# Side-chain changes in a minibinder for an IS110-family transposase

A tyrosine sat in a loop at the edge of the binding site, offering an aromatic ring and a hydroxyl group beside helices lined with leucines, isoleucines, alanines and glutamates. It belonged to the target, a transposase IS116/IS110/IS902 C-terminal domain-containing protein from Bacillota.

Target sequence: MKEYQETRDFLVRSIVRDIEFKKKEMKYIERELKRLVILLDYQLETMPGIELVTASALIAEIGDIRRFPNANKLARFAGIAPVYFGSGGKGKTHKSKQGNRALHALFYNLAVQQVQVAKGSKLLRNPVFHAYYQKKLKEGKTKGQALVCIMRRLVNIVYGIMKYKKAYELPVVEEKEVV

Starting design, a minibinder of 74 residues: PLSLYERVWLAWKALMMRPRDVPGYARGVREIAAANPDPESQDQLIEDLEFLAPISGEGPAVQAILDEVRRRRQ

Co-folded model of the target and the binder:
Amino acid sequence: MKEYQETRDFLVRSIVRDIEFKKKEMKYIERELKRLVILLDYQLETMPGIELVTASALIAEIGDIRRFPNANKLARFAGIAPVYFGSGGKGKTHKSKQGNRALHALFYNLAVQQVQVAKGSKLLRNPVFHAYYQKKLKEGKTKGQALVCIMRRLVNIVYGIMKYKKAYELPVVEEKEVV
Amino acid sequence: PLSLYERVWLAWKALMMRPRDVPGYARGVREIAAANPDPESQDQLIEDLEFLAPISGEGPAVQAILDEVRRRRQ
């Protein structure tokens, strides 16, 4: 009993020390990544939900945006497929691998963040995207299909920010545009 | 010198590296080395890898990649 407790206590202290060391190394690296990201002069962090970590990951996976002639090529590179209702097709209408999986996950997580409602406050993280998400659900899309729609719009936004070195601008909600 | 994209890639991928990512990182480093044959860029690549190896999620693998870069430079 006592020897088991002493061994467990030693392991816990060792893990805590490792966590504290990792935190210091992460802060140093974050500073260096921030410096490099600033030199690239992309205004990715102006998009809600994109912080230094996400911006760094996007830059690492995308590289020079000029390699993509348009946002659709970037979406295909990220493996973001068109959304179906799944009517009538046979065989493999779902080629679900392909593309940069890390980049796909980045857009997926960002999409989820855009449509979330803060649990305690009930505040929308992004009212425009939340409304767009709800509209897609009312049109009969699944949650996954609706999220893919948001991911594709986020690709267009990120592409525009990187290609034209512009800040994210909050869209004006055009209720008539969604007819 | 290395492009800013290459330097961000080196740092980010080394930090987030899992064992399954090691072959891709090794390949990416070789591609960066090949694309930047001048001595100054090679020095910068080595310097970046020296910094990243102790803090990488797969530090020993990054160290091995660094050693390969040094060996090929000779």

The binder met the target mainly through its first helix, with further contacts from its third. Each mutant below was made from the best design so far and compared with it. Every structure and every statement about binding here came from computational prediction, and nothing was measured.

1. With Tyr5→Pro, in the binder's first helix, the design was predicted to bind worse than the start. Tyr5 had rested against the target's Leu40, Tyr42, Gly63 and Asp64 and formed a hydrogen bond with Tyr42. The proline mutant could not be placed reliably on the target. Proline has neither the aromatic ring nor the hydroxyl, so it probably could not reach across these loop residues.

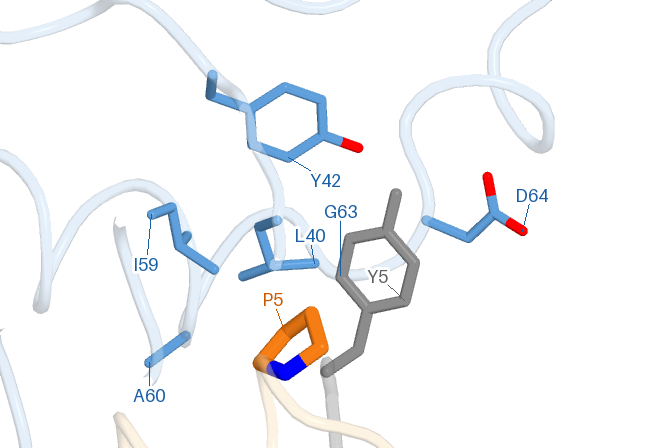
Tyr5→Pro near the target's Leu40, Tyr42, Gly63 and Asp64, with the old side chain in gray, the new one in orange and target residues in blue. Each close-up shows one of several predicted models, with close polar atoms joined by dashes; the text goes by what most predictions agree on, which may be fewer bonds.

2. Leu4→Trp made the modelled interaction much weaker. Near the beginning of the first helix, Leu4 had lain against the target's Leu39 and Leu40, a natural match of aliphatic side chains. With tryptophan, no dependable arrangement of the complex emerged. Its double ring is also hydrophobic, but may have been too bulky for this spot.

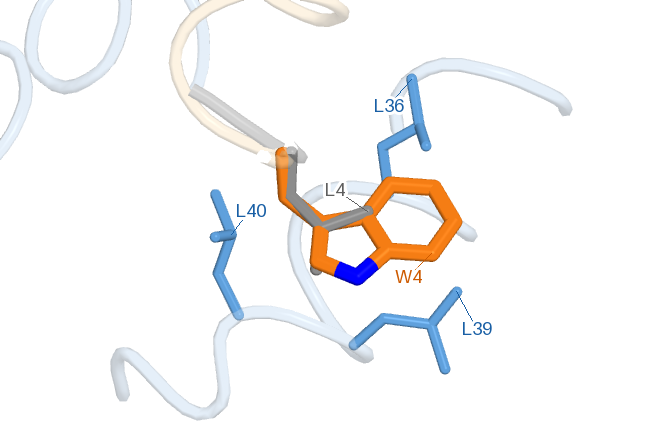
Leu4→Trp beside the target's Leu36, Leu39 and Leu40.

3. The Tyr5→Lys mutant was far less likely to bind, by the model, and the start remained the best design so far. Lysine could in principle pair with the target's Asp64, but the binder's position became uncertain. As with proline, the likely cost was the loss of tyrosine's ring packing and its hydrogen bond to the target's Tyr42.

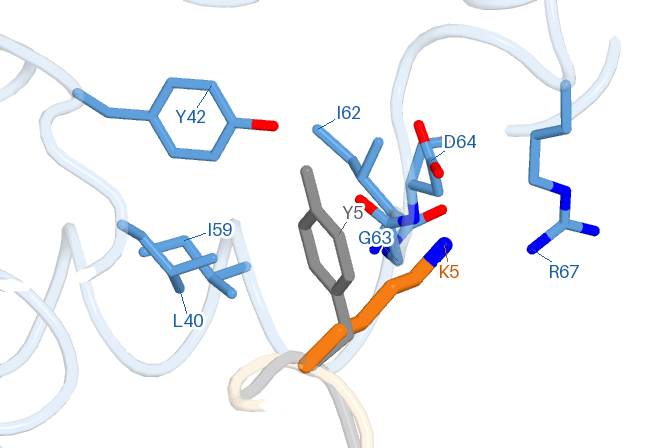
Tyr5→Lys laid onto the earlier design's pose, near the target's Leu40, Tyr42, Asp64 and Arg67.

4. Ala11→Tyr made the modelled interaction much stronger, and this mutant became the best design so far. Ala11, midway along the first helix, had only grazed the target's Leu33, whereas tyrosine lay across Ile29, Glu32, Leu33 and Leu36. Elsewhere, the binder's Leu15 gained contact with the target's Glu30, and the binder's Leu52 with the target's Ile29. The ring apparently covered a largely hydrophobic stretch of helix that a methyl group had left open.

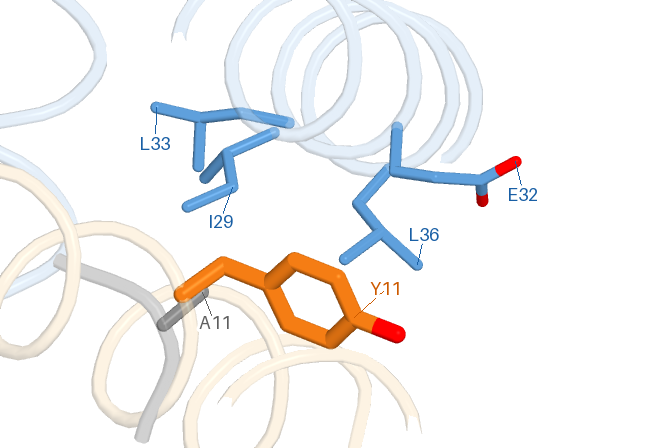
Ala11→Tyr with the target's Ile29, Glu32, Leu33 and Leu36.

5. After Gly57→Pro, in a binder loop, the design was predicted to bind worse, so glycine stayed. Neither residue touched the target consistently. Even so, the binder's Tyr11 lost contact with the target's Leu36, and the binder's Leu15 with the target's Glu30. Proline restricts the backbone far more than glycine does, so an altered loop may have shifted the way the helices met the target.

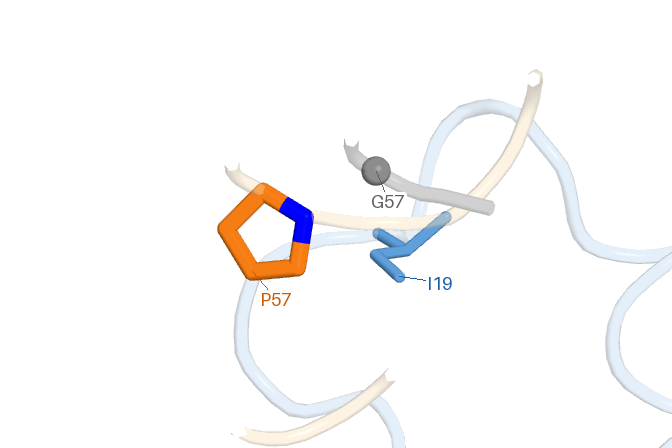
Gly57→Pro, shown with the target's Ile19.

6. Trp9→Met left the design far less likely to bind, by the model. Trp9, on the first helix, had covered the target's Ala60, and the methionine mutant had no well-defined bound position. A broad, rigid ring may suit the surface over a small alanine better than a slim, flexible chain, although that contact alone hardly explained so large a drop.

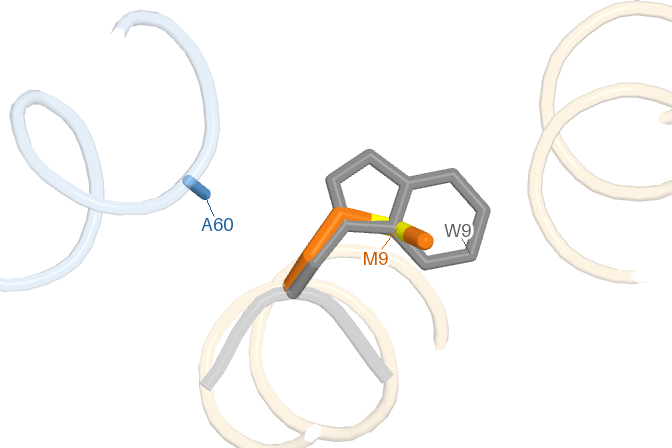
Trp9→Met next to the target's Ala60.

7. The Tyr11→Phe mutant was predicted to bind about as well as the best design so far, which kept its tyrosine. Phenylalanine met the same target residues: Ile29, Glu32, Leu33 and Leu36. Because the two side chains differ only by a hydroxyl, the benefit at this position most likely came from the ring.

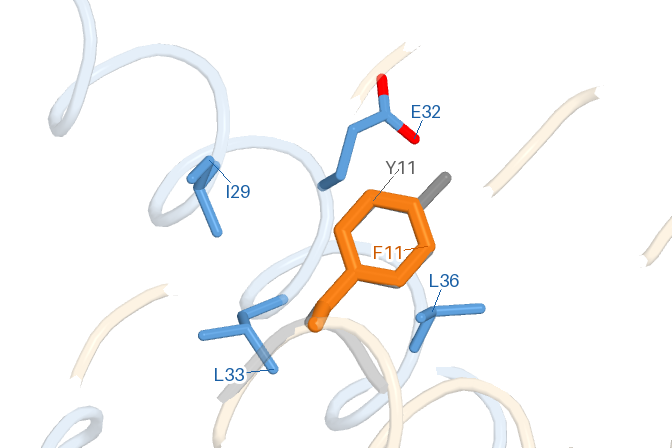
Tyr11→Phe alongside the target's Ile29, Glu32, Leu33 and Leu36.

8. With Arg7→Tyr, the modelled interaction got much weaker. Arg7, on the first helix, had leaned on the target's Leu36 while sitting close to the target's Arg35. Removing one of two neighbouring positive charges might have seemed helpful, yet the model could no longer settle on a complex. The contacts did not explain why arginine mattered so much.

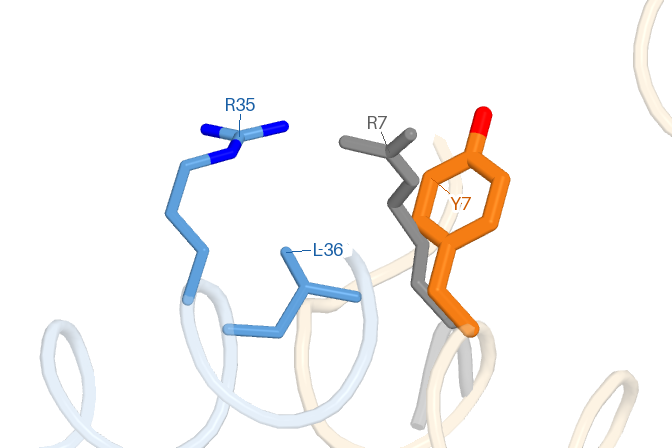
Arg7→Tyr near the target's Arg35 and Leu36.

9. Leu4→Gln gave a design predicted to bind far worse. Where leucine had nestled against the target's Leu39 and Leu40, glutamine brought a polar amide of roughly similar size, and the binder's placement became unreliable. Leucine side chains offer an amide no hydrogen bonds, which probably made this a poor chemical match.

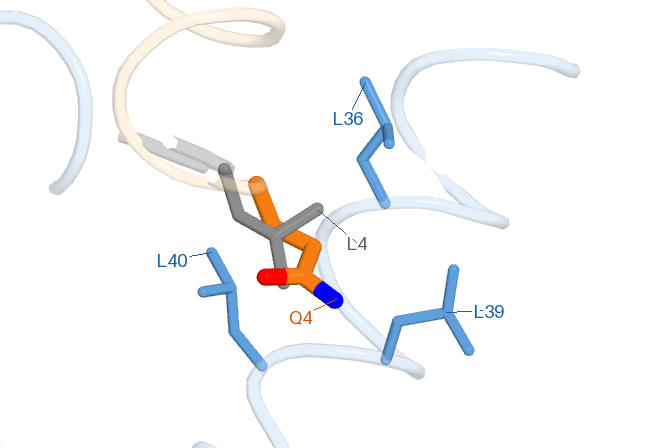
Leu4→Gln with the target's Leu36, Leu39 and Leu40.

10. The Arg7→Val mutant was much less likely to bind, by the model. Valine also removed the like charge near the target's Arg35, and it too yielded no trustworthy complex. Short and branched close to the backbone, it may have failed to reach the target's Leu36 or strained the helix, though neither idea would account for the tyrosine result.

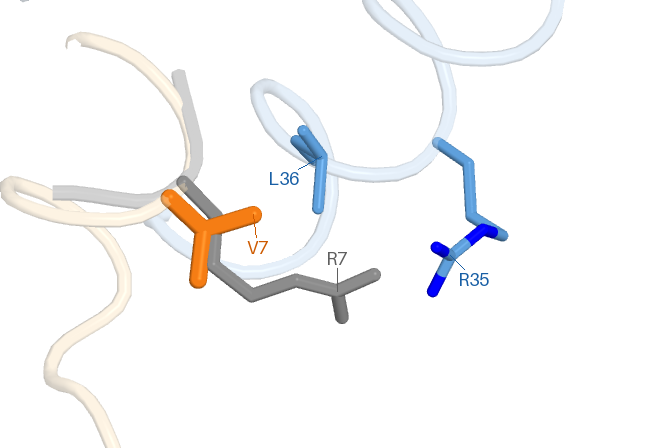
Arg7→Val beside the target's Arg35 and Leu36.

11. Leu15→Asp weakened the modelled interaction sharply. Toward the end of the first helix, Leu15 had fitted against the target's Met26, Ile29 and Glu30. With aspartate, the model gave no clear way for the proteins to meet. A short, negatively charged side chain presumably gave up that hydrophobic contact and faced repulsion from Glu30 as well.

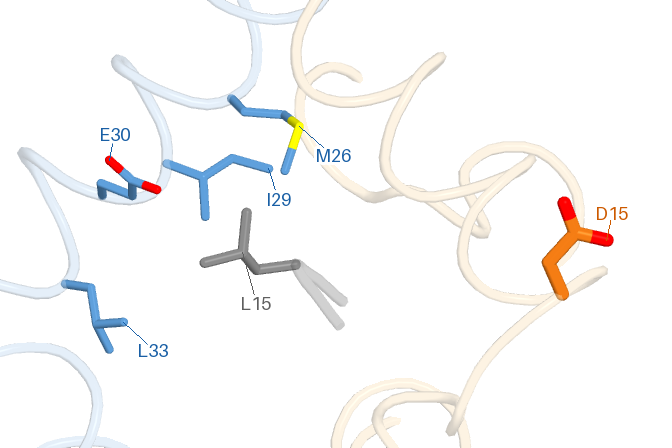
Leu15→Asp laid onto the earlier design's pose, with the target's Met26, Ile29, Glu30 and Leu33.

12. With Trp12→Ala, the design was predicted to bind better, and the mutation joined Tyr11 in the best design so far. Trp12, on the first helix, had touched the target's Leu33, Val53, Ser56, Ala57 and Ala60, of which alanine kept only Leu33 and Ser56. However, the binder's Tyr5 now reached the target's Ile59 and the binder's Met16 reached the target's Ala57, while the binder's Val8 parted from Ala60. Removing the bulky ring may have let the helix settle more comfortably, which suggests that a side chain can touch a lot of surface without fitting it well.

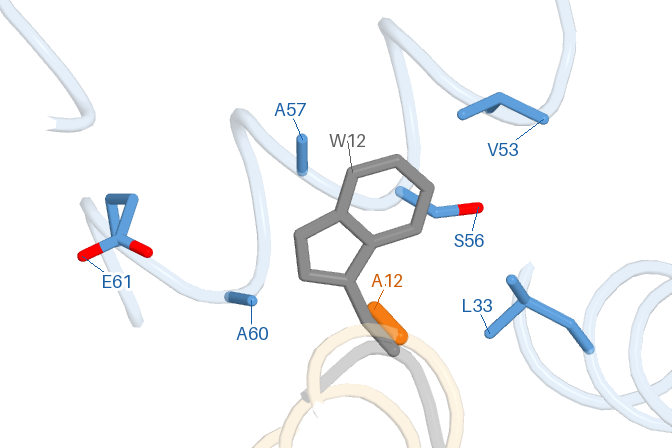
Trp12→Ala among the target's Leu33, Val53, Ser56, Ala57, Ala60 and Glu61.

13. Arg7→His made binding far less likely, by the model. Arginine had still been resting on the target's Leu36, and with histidine the bound arrangement was again in doubt. Tyrosine, valine and histidine all lack arginine's long, flexible chain and dependable positive charge. Either feature might have mattered, but these mutants did not separate them.

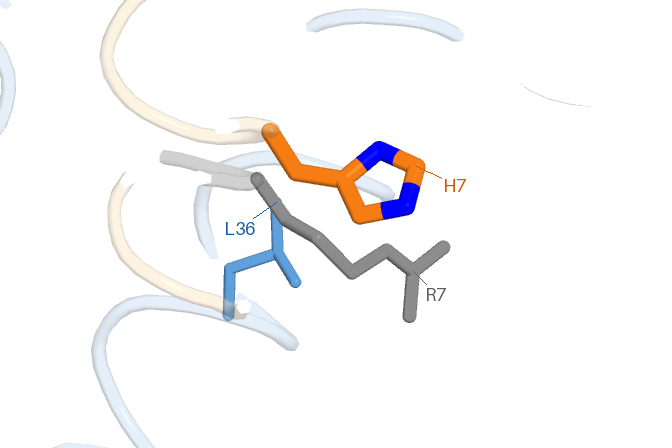
Arg7→His next to the target's Leu36.

14. Met16→His left the modelled interaction essentially unchanged, and methionine was retained. At this position late in the first helix, methionine had touched the target's Ala57, whereas histidine touched the target's Met26. One modest contact seemed to have been traded for another of similar worth.

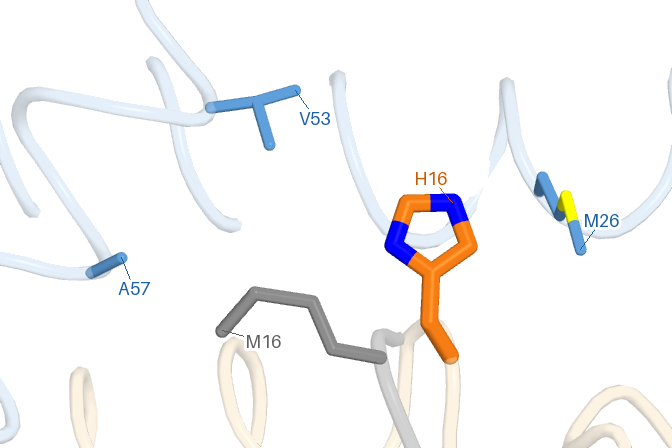
Met16→His with the target's Met26, Val53 and Ala57.

15. The Leu4→Ala mutant was about as likely to bind as before, by the model, and was not carried forward. Alanine kept contact with the target's Leu40 but not Leu39. The binder's Arg7 gained a salt bridge to the target's Glu32, and the binder's Phe51 and Pro54 met the target's Glu25 and Phe21, respectively. Meanwhile the binder's Tyr11, Ala12 and Leu15 lost their respective contacts with the target's Leu36, Leu33 and Ile29. These shifts may have cancelled out. Position 4 appeared to tolerate a small nonpolar residue better than a bulky or polar one, although tryptophan and glutamine had been tried in earlier designs.

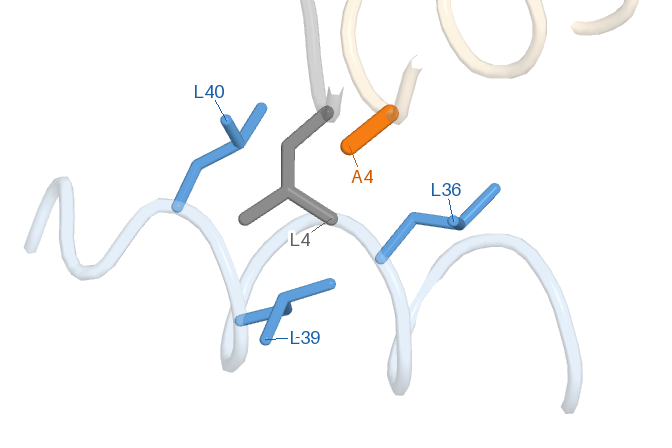
Leu4→Ala near the target's Leu36, Leu39 and Leu40.

16. Ile55→Arg, in the third helix, strengthened the modelled interaction and was added to the best design so far. Isoleucine had lain against the target's Glu25 and Ile29. Arginine preserved those contacts and formed a salt bridge with Glu25. Its hydrocarbon stem probably did the work of isoleucine while its charged tip complemented the acid.

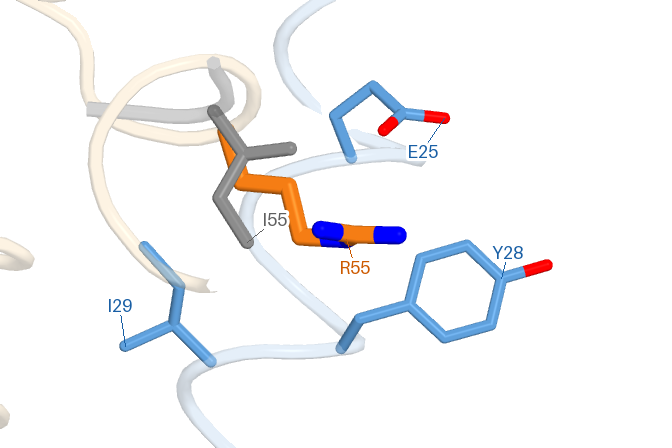
Ile55→Arg beside the target's Glu25, Tyr28 and Ile29.

17. After Arg55→Lys, predicted binding stayed about level, and arginine was kept. Lysine touched the target's Glu25 and Ile29 and also Tyr28, but did not form the salt bridge. That particular bridge therefore seemed dispensable, perhaps because the Tyr28 contact compensated, or because a long, positive side chain near Glu25 was enough.

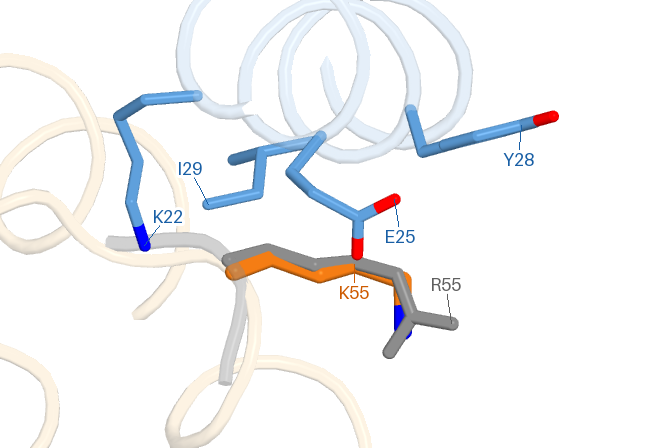
Arg55→Lys with the target's Lys22, Glu25, Tyr28 and Ile29.

The best design overall carried Ala11→Tyr, Trp12→Ala and Ile55→Arg. It was predicted to bind far better than the start, and its interface was modelled with confidence.

Final design: PLSLYERVWLYAKALMMRPRDVPGYARGVREIAAANPDPESQDQLIEDLEFLAPRSGEGPAVQAILDEVRRRRQ

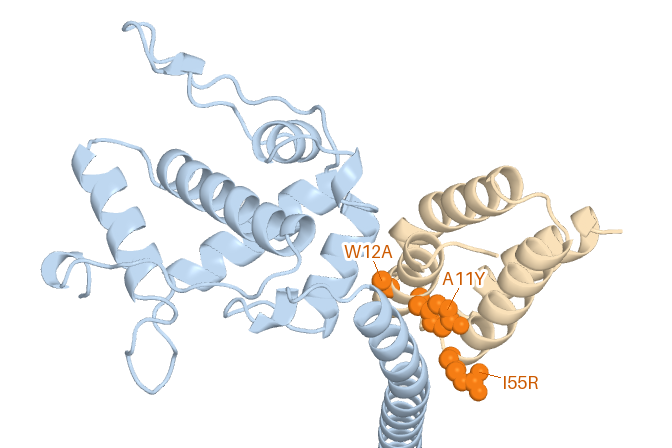
The whole final complex, with the target in pale blue, the binder in pale orange and the side chains that differ from the start as orange spheres.

For this target, the predictions favored a binder whose first helix laid nonpolar side chains along the target helix running from Met26 to Leu40. On the binder, that meant an aromatic ring at position 11, either tyrosine or phenylalanine, with leucine at 15 and leucine or alanine at 4. They also favored keeping the binder's Tyr5 against the target's Tyr42 and nearby loop residues, Trp9 over the target's Ala60, and Arg7 on the target's Leu36, although the reason for arginine remained unclear. Binder position 12 did better with alanine than with tryptophan, and position 16 accepted methionine or histidine. On the third helix, position 55 was best served by a long, positive side chain near the target's Glu25. The binder's Val8, Phe51 and Leu52 added packing and its Lys13 formed a salt bridge with the target's Glu61, but none of these was varied.

The choices to avoid in the binder, by the same predictions, were a very bulky or polar residue at 4, loss of the aromatic side chain at 5 or 9, tyrosine, valine or histidine at 7, an acid at 15, and proline in place of the loop glycine at 57.